The target is the secretion system C-terminal sorting domain-containing protein from Lewinella sp. 4G2.

Target sequence: MAILSLSLYYGNVQSPPCHDILAPVSNPTEELPFTVYPNPATSNLRVTLPENSLATNFRFDIYSAYGRLLQSGQLEVGGSIEVADLATGTYCLRLVDEATGETGVVMWVKR

Starting binder: DSKKFLDPEYLEILRQMYPAFRKYLKQAMESGGDYDSEEAKQEFEEFQQFYEEQMEEHAKALKKS

All the structures here are computer models, so every effect on binding is a prediction rather than a measurement.

What does I13F/F21I do, exchanging aliphatic and aromatic side chains in the binder's first helix?

Prediction: The pair is severely damaging. In the starting design, Ile13 rests against the target's Tyr63, and Phe21 against its Thr90 and Met107. The variant cannot be placed reliably, so its contacts are unknown. A ring may be awkward at 13, or isoleucine too short at 21. The starting binder remains the working design.

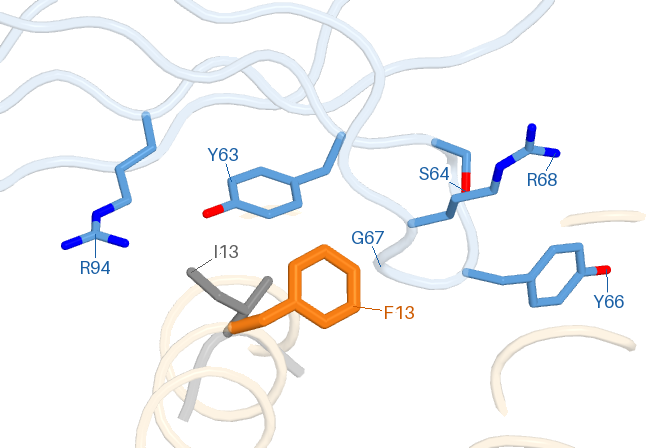
I13F on the earlier pose near target Tyr63 and Arg94, with the old side chain gray, the new one orange and target residues blue. In every panel, a dashed line is a polar contact in that particular model; only those that persist from model to model count as bonds in the text.

How does the same helix respond to I13L/M17F?

Prediction: Binding is far weaker, and no dependable complex emerges. Leucine keeps the size of Ile13, the binder residue beside the target's Tyr63. The bigger change is at Met17, whose flexible chain lies among the target's Ala65, Gly67, Cys92 and Met107. A rigid ring may not fit there, though the two mutations are not separated.

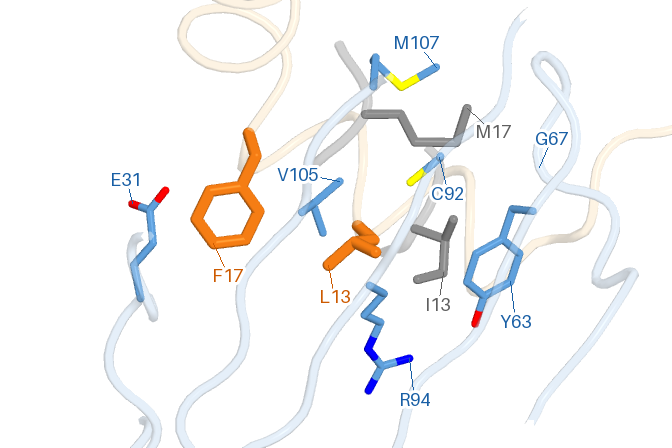
M17F and I13L on the earlier pose, with target Tyr63, Gly67, Cys92 and Met107.

What about L14A/A20P/F47Y, which touches both helices?

Prediction: These mutations greatly destabilize the complex, leaving its arrangement uncertain. The binder's Leu14 and Phe47 only graze the target loop around Tyr66, while its Ala20 sits against the target's Val105 and Met107. Proline is a plausible culprit, since it lacks the backbone NH needed for helical hydrogen bonding. Shortening Leu14 could also loosen the binder's own fold.

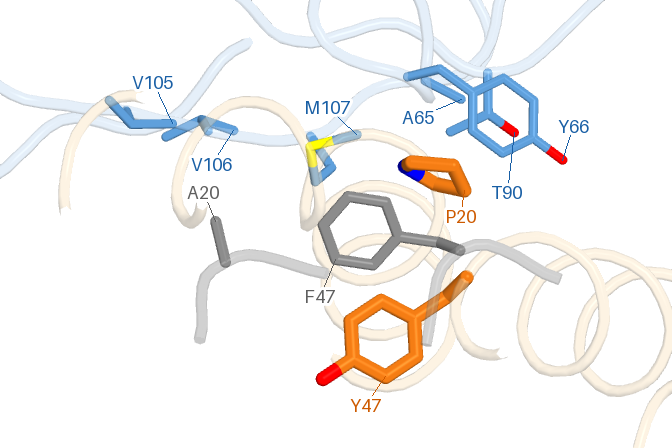
A20P and F47Y on the earlier pose, with target Tyr66, Val105 and Met107.

What follows from S2R/F21W/R22E, in the binder's N-terminal loop and first helix?

Prediction: Binding is stronger, and this variant becomes the working design. Trp21 keeps the contacts Phe21 made with the target's Thr90 and Met107. It also reaches the target's Ala65 and hydrogen bonds to its backbone, which an indole NH can do and a phenyl ring cannot. As the binder shifts, its Met17 meets target Tyr66, its Ala20 meets target Val106, and its Gln16 trades target Val105 for a hydrogen bond to target Arg94. Positions 2 and 22 have no lasting target contact before or after, so tryptophan is the likeliest contributor, although it is not tested alone.

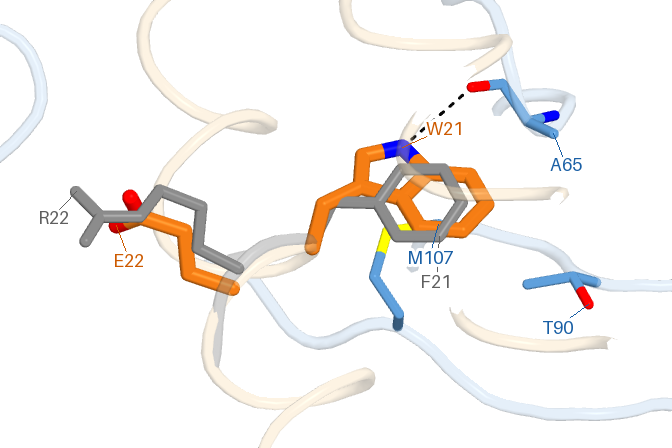
F21W and R22E, with the old binder laid onto the new pose, near target Ala65, Thr90 and Met107.

What comes of I13L/Y35F, which moves a branch point in the first helix and removes a hydroxyl in the loop between the helices?

Prediction: The pair is advantageous and joins the working design. The binder's Tyr35, by now only brushing the target's Asn39, gives way to a phenylalanine nestled against the target's Asn39, Pro40 and Val109. Without the hydroxyl, the ring may settle more easily on that partly nonpolar patch. Leu13 keeps target Tyr63 and exchanges target Arg94 for Gly67. In the adjusted pose, the binder's Gln16 leaves target Arg94, hydrogen bonds to Thr103 and regains Val105, while its Met17 loses target Ala65.

Either mutation could account for the gain. Leucine is evidently acceptable at 13 here, which casts more suspicion on M17F in the earlier pairing.

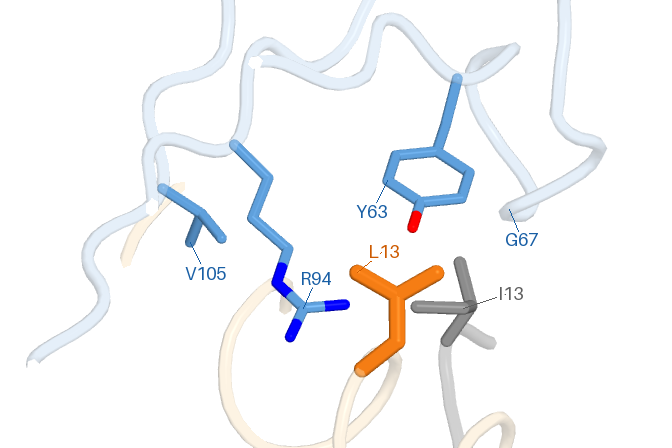
I13L with target Tyr63, Gly67, Arg94 and Val105.

Does K4L/K23R/A40L, with two new leucines and one basic residue exchanged for another, change the picture?

Prediction: It sharply diminishes binding. The binder's Lys23 forms a salt bridge with the target's Glu30, whereas Arg23 hydrogen bonds to the backbone of target Val105 instead. Keeping a charge does not guarantee keeping its partner. Leu4 stays clear of the target, and Leu40 only skims its Thr90. The binder also moves: Met17 trades target Tyr66 for Ala65, and Trp21 loses both its contact and its hydrogen bond with Ala65. These polar losses may explain the setback.

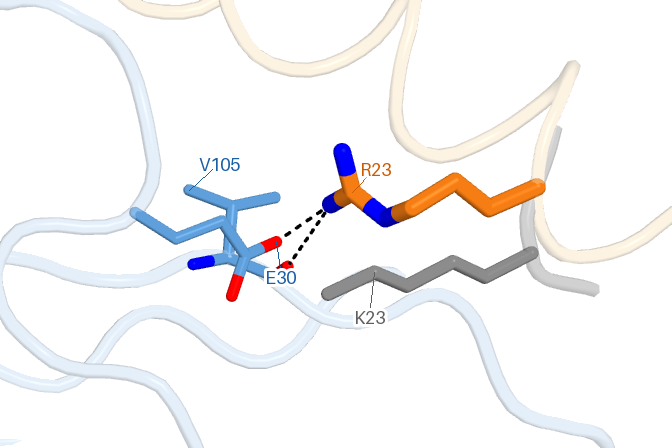
K23R with target Glu30 and Val105.

What happens with Y24L/F50Y, one mutation in each helix?

Prediction: The complex is strongly destabilized, with no trustworthy binding position. In the working design, Tyr24 spans the target's Thr90, Met107 and Val109, and Phe50 leans on its Tyr66. Leucine offers less surface, and a new hydroxyl at 50 could be costly to bury, but neither explanation is isolated.

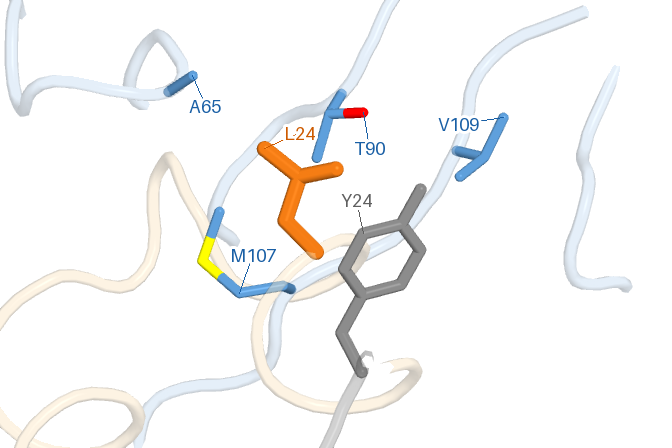
Y24L on the earlier pose, with target Thr90, Met107 and Val109.

How does M17I/F35Y/E46D fare, with each side chain replaced by a chemical relative?

Prediction: Binding is much weaker, and the model cannot settle on a complex. The binder's Met17 lies against the target's Tyr66, Gly67, Cys92 and Met107, and a shorter, branched isoleucine may not follow the same path. Tyr35 restores the hydroxyl beside target Asn39, Pro40 and Val109, though earlier designs do dock with tyrosine there. The binder's Glu46 has only glancing contact with target Tyr66.

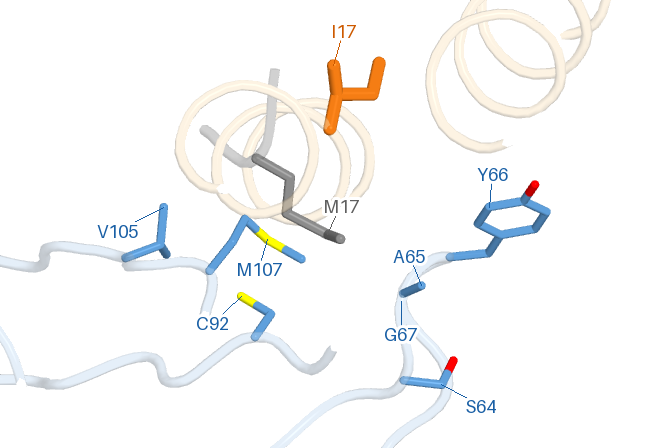
M17I on the earlier pose, with target Tyr66, Gly67, Cys92 and Met107.

What if L13F/F35I puts a ring into the first helix and takes one out of the connecting loop?

Prediction: The exchange is highly damaging. Phe13 keeps the target's Tyr63 and replaces Gly67 with Cys92, Arg94 and Val105, while Ile35 loses the Asn39, Pro40 and Val109 patch altogether. The binder shifts, and its Glu9 forms salt bridges with target Arg59 and Arg94. Its Tyr10 moves to target Tyr63, giving up Gly67 and a hydrogen bond to the Tyr66 backbone, and its Met17 also leaves Tyr66. The new contacts apparently cannot make up for a looser hold on the target's loops.

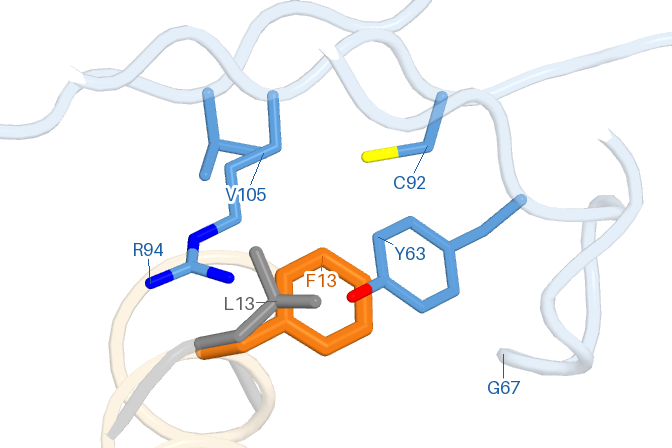
L13F, with the old binder laid onto the new pose, near target Tyr63, Cys92, Arg94 and Val105.

Where does Y24L/A40L, placing a leucine in each helix, lead?

Prediction: Binding is greatly diminished, and the binder's placement is unresolved. Its Tyr24 covers the target's Thr90, Met107 and Val109, whereas its Ala40 has no persistent target contact. Both mutations have appeared in unfavorable combinations already, so the loss could come from a smaller side chain at 24, added bulk at 40, or both.

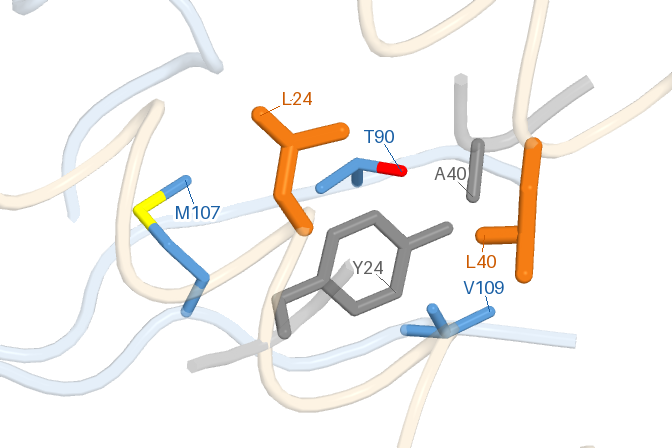
Y24L and A40L on the earlier pose, with target Thr90, Met107 and Val109.

And what of Q16L/Y24L/E46D, two leucines in the first helix and a shorter acid in the second?

Prediction: The set is tolerated, with binding about unchanged, so the working design stays as it is. Leu16 retains the target's Val105 but cannot make glutamine's hydrogen bond to Thr103. Leu24 keeps target Met107 and Val109 while losing Thr90, and Asp46 grazes target Tyr66 as glutamate did. The pose shifts and the binder's Gln27 gains a hydrogen bond to target Asn39, perhaps offsetting the losses. Position 24 can therefore do without a ring in some settings.

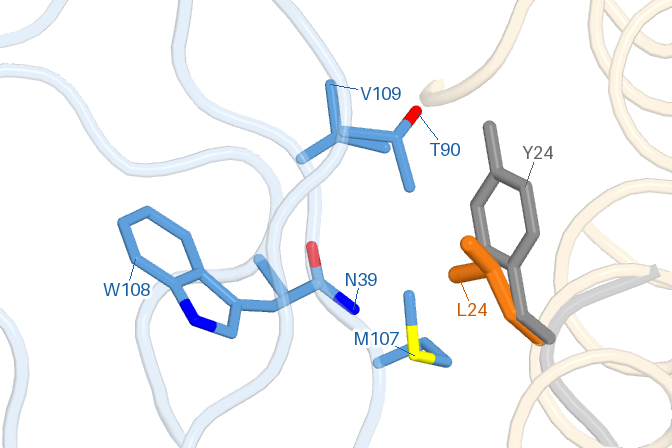
Y24L, with the old binder laid onto the new pose, near target Thr90, Met107 and Val109.

What is the effect of R15K/Q16L/E46Q, which also neutralizes an acid in the second helix?

Prediction: Binding is far weaker, with no convincing docked structure. Leucine again removes the group through which the binder's Gln16 bonds to target Thr103, but that loss was tolerated in the previous trial. The binder's Arg15 makes no regular target contact, and its Glu46 hardly reaches target Tyr66. The contacts do not explain so large a drop.

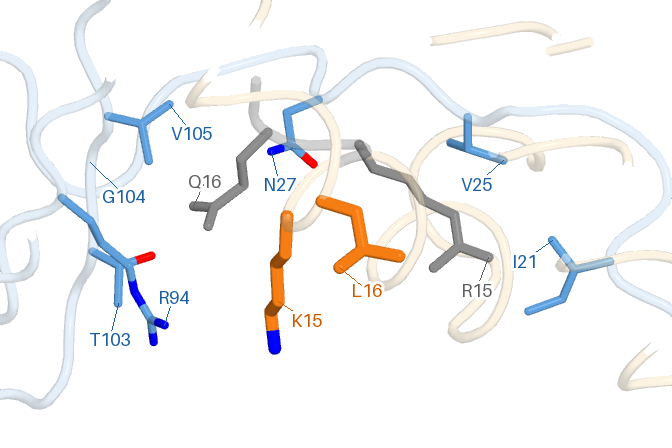
Q16L and R15K on the earlier pose, with target Arg94, Thr103 and Val105.

How does the complex take R15L/Q16F/E43L, three polar side chains turned nonpolar?

Prediction: It is heavily destabilized. Leu15 finds the target's Leu6, and Phe16 lies on its Thr103 and Val105 without the former hydrogen bond. In the second helix, Leu43 gives up glutamate's hydrogen bond to target Thr90 and only brushes Thr90 and Tyr66. The shifted binder gains a hydrogen bond from its Glu46 to target Tyr66. Even so, nonpolar contact seems a poor substitute for polar partners at these two target threonines.

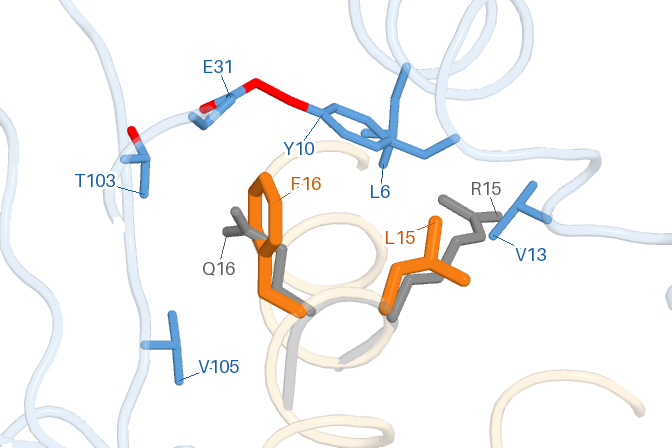
Q16F and R15L, with the old binder laid onto the new pose, near target Leu6, Thr103 and Val105.

What does K4L/E57K do, toward the two ends of the binder?

Prediction: It is very damaging, and no reliable complex is found. Neither Lys4 nor Glu57 of the binder steadily engages the target, so the contacts offer no explanation. Removing one charge and reversing another might affect the binder's own fold or its long-range electrostatics.

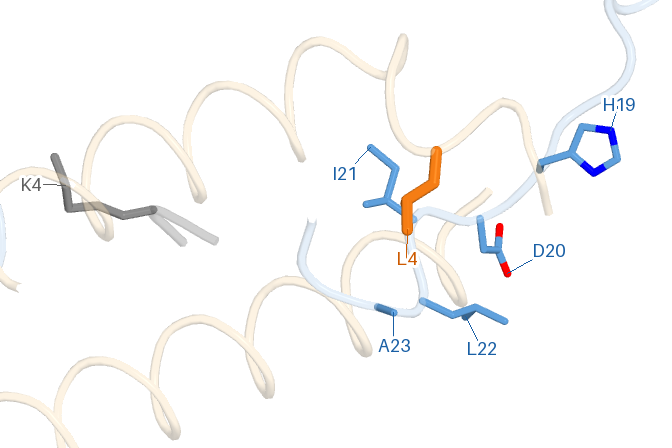
K4L on the earlier pose, with target residues His19 through Ala23.

What about L14I/R15Y/A20R, all within the first helix?

Prediction: The trio greatly diminishes binding and leaves the docking in doubt. The binder's Leu14 is at the fringe of target Tyr66, and its Arg15 has no stable partner on the target. Its Ala20, however, sits close against the target's Val105, Val106 and Met107. A long, charged arginine probably suits that nonpolar strand poorly, although the other mutations may contribute.

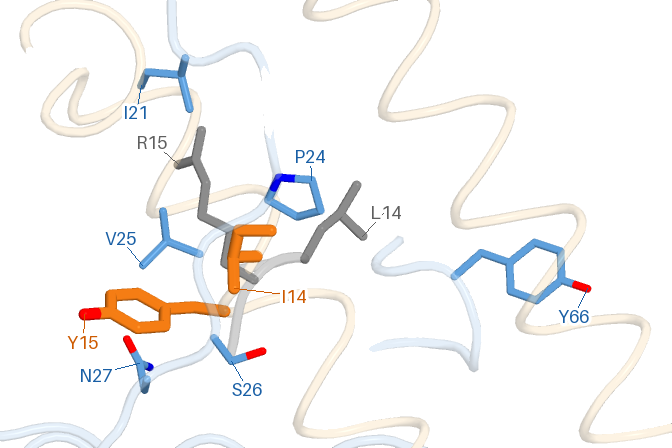
R15Y and L14I on the earlier pose, with target Ile21, Pro24, Val25 and Tyr66.

What results from E12D/Y24D/K63F, two aspartates in the first helix and a ring near the C-terminus?

Prediction: The complex is severely destabilized and cannot be modeled with confidence. Of the three binder residues replaced, only Tyr24 consistently meets the target, at Thr90, Met107 and Val109. Aspartate would put a short, charged group on a mostly nonpolar surface that even leucine covers only in part. It also favors helices less than the residues it replaces.

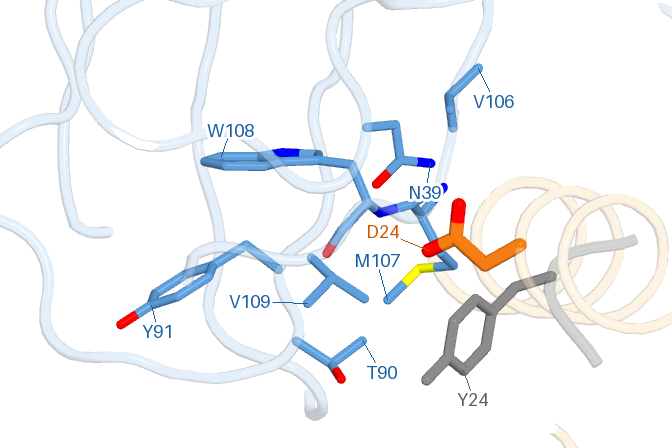
Y24D on the earlier pose, with target Thr90, Met107 and Val109.

How does Y24F/F47T/L62K turn out, removing a hydroxyl from the first helix and making the second more polar?

Prediction: Binding is much weaker, and the binder's position is uncertain. Phe24 retains a ring that could cover the target's Thr90, Met107 and Val109. Thr47 discards the ring that rests against target Tyr66, making it a plausible source of the loss. The binder's Leu62 has no sustained target contact, and no mutation can be blamed alone.

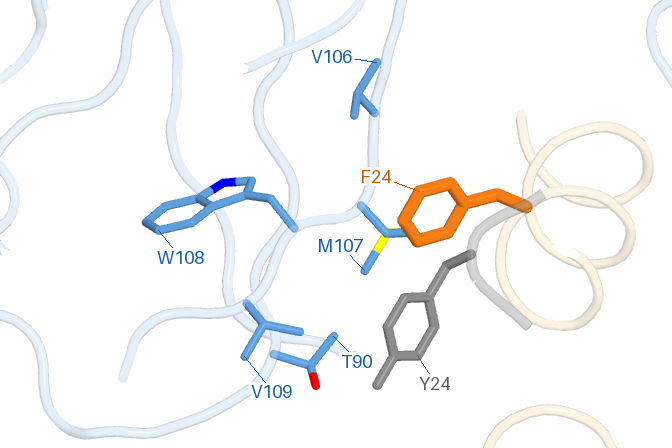
Y24F on the earlier pose, with target Thr90, Met107 and Val109.

The best design overall carries S2R/I13L/F21W/R22E/Y35F. It has a confidently modeled interface and is predicted to bind far more strongly than the starting binder.

Final sequence: DRKKFLDPEYLELLRQMYPAWEKYLKQAMESGGDFDSEEAKQEFEEFQQFYEEQMEEHAKALKKS

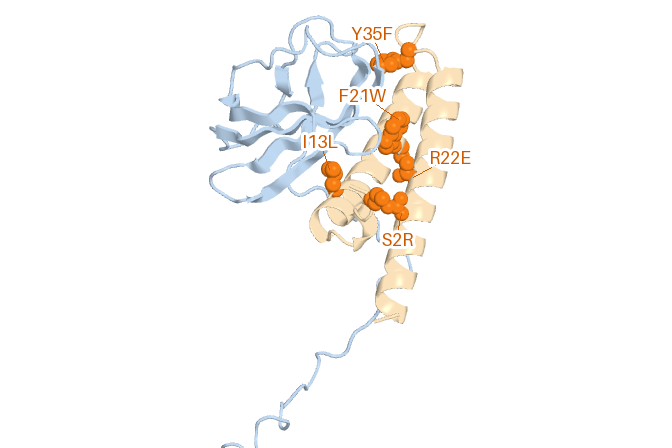
The whole final complex, with the target pale blue, the binder pale orange and side chains that differ from the start as orange spheres.

What, then, does this target want? The predictions favor a first helix that lays nonpolar side chains across the target's strands and the loop around its Tyr66. That means leucine at binder position 13 against target Tyr63, flexible methionine at 17 beside Cys92 and Met107, and small alanine at 20 against Val105 through Met107. Tryptophan at 21 combines nonpolar contact with a hydrogen bond to the target's Ala65 backbone. Position 24 suits a sizable, largely nonpolar residue over target Met107 and Val109, with tyrosine the safer choice. Elsewhere in the binder, Phe35 covers target Pro40 and Val109, while Phe47 and Phe50 meet target Tyr66.

Polar contacts complete the modeled interface. The binder's Tyr10 bonds to the target's Tyr66 backbone, Gln16 to target Thr103, Lys23 to target Glu30, Glu43 to target Thr90, and the Asp34 backbone to target Arg111. Of these, the Gln16 bond proves dispensable in one combination.

The predictions disfavor binders with phenylalanine at 13, phenylalanine or isoleucine at 17, proline or arginine at 20, aspartate at 24, or loss of the ring at 21, 35 or 47. Every trial changes several residues, so these preferences are inferences from combinations, and even positions away from the interface cannot be assumed free to change.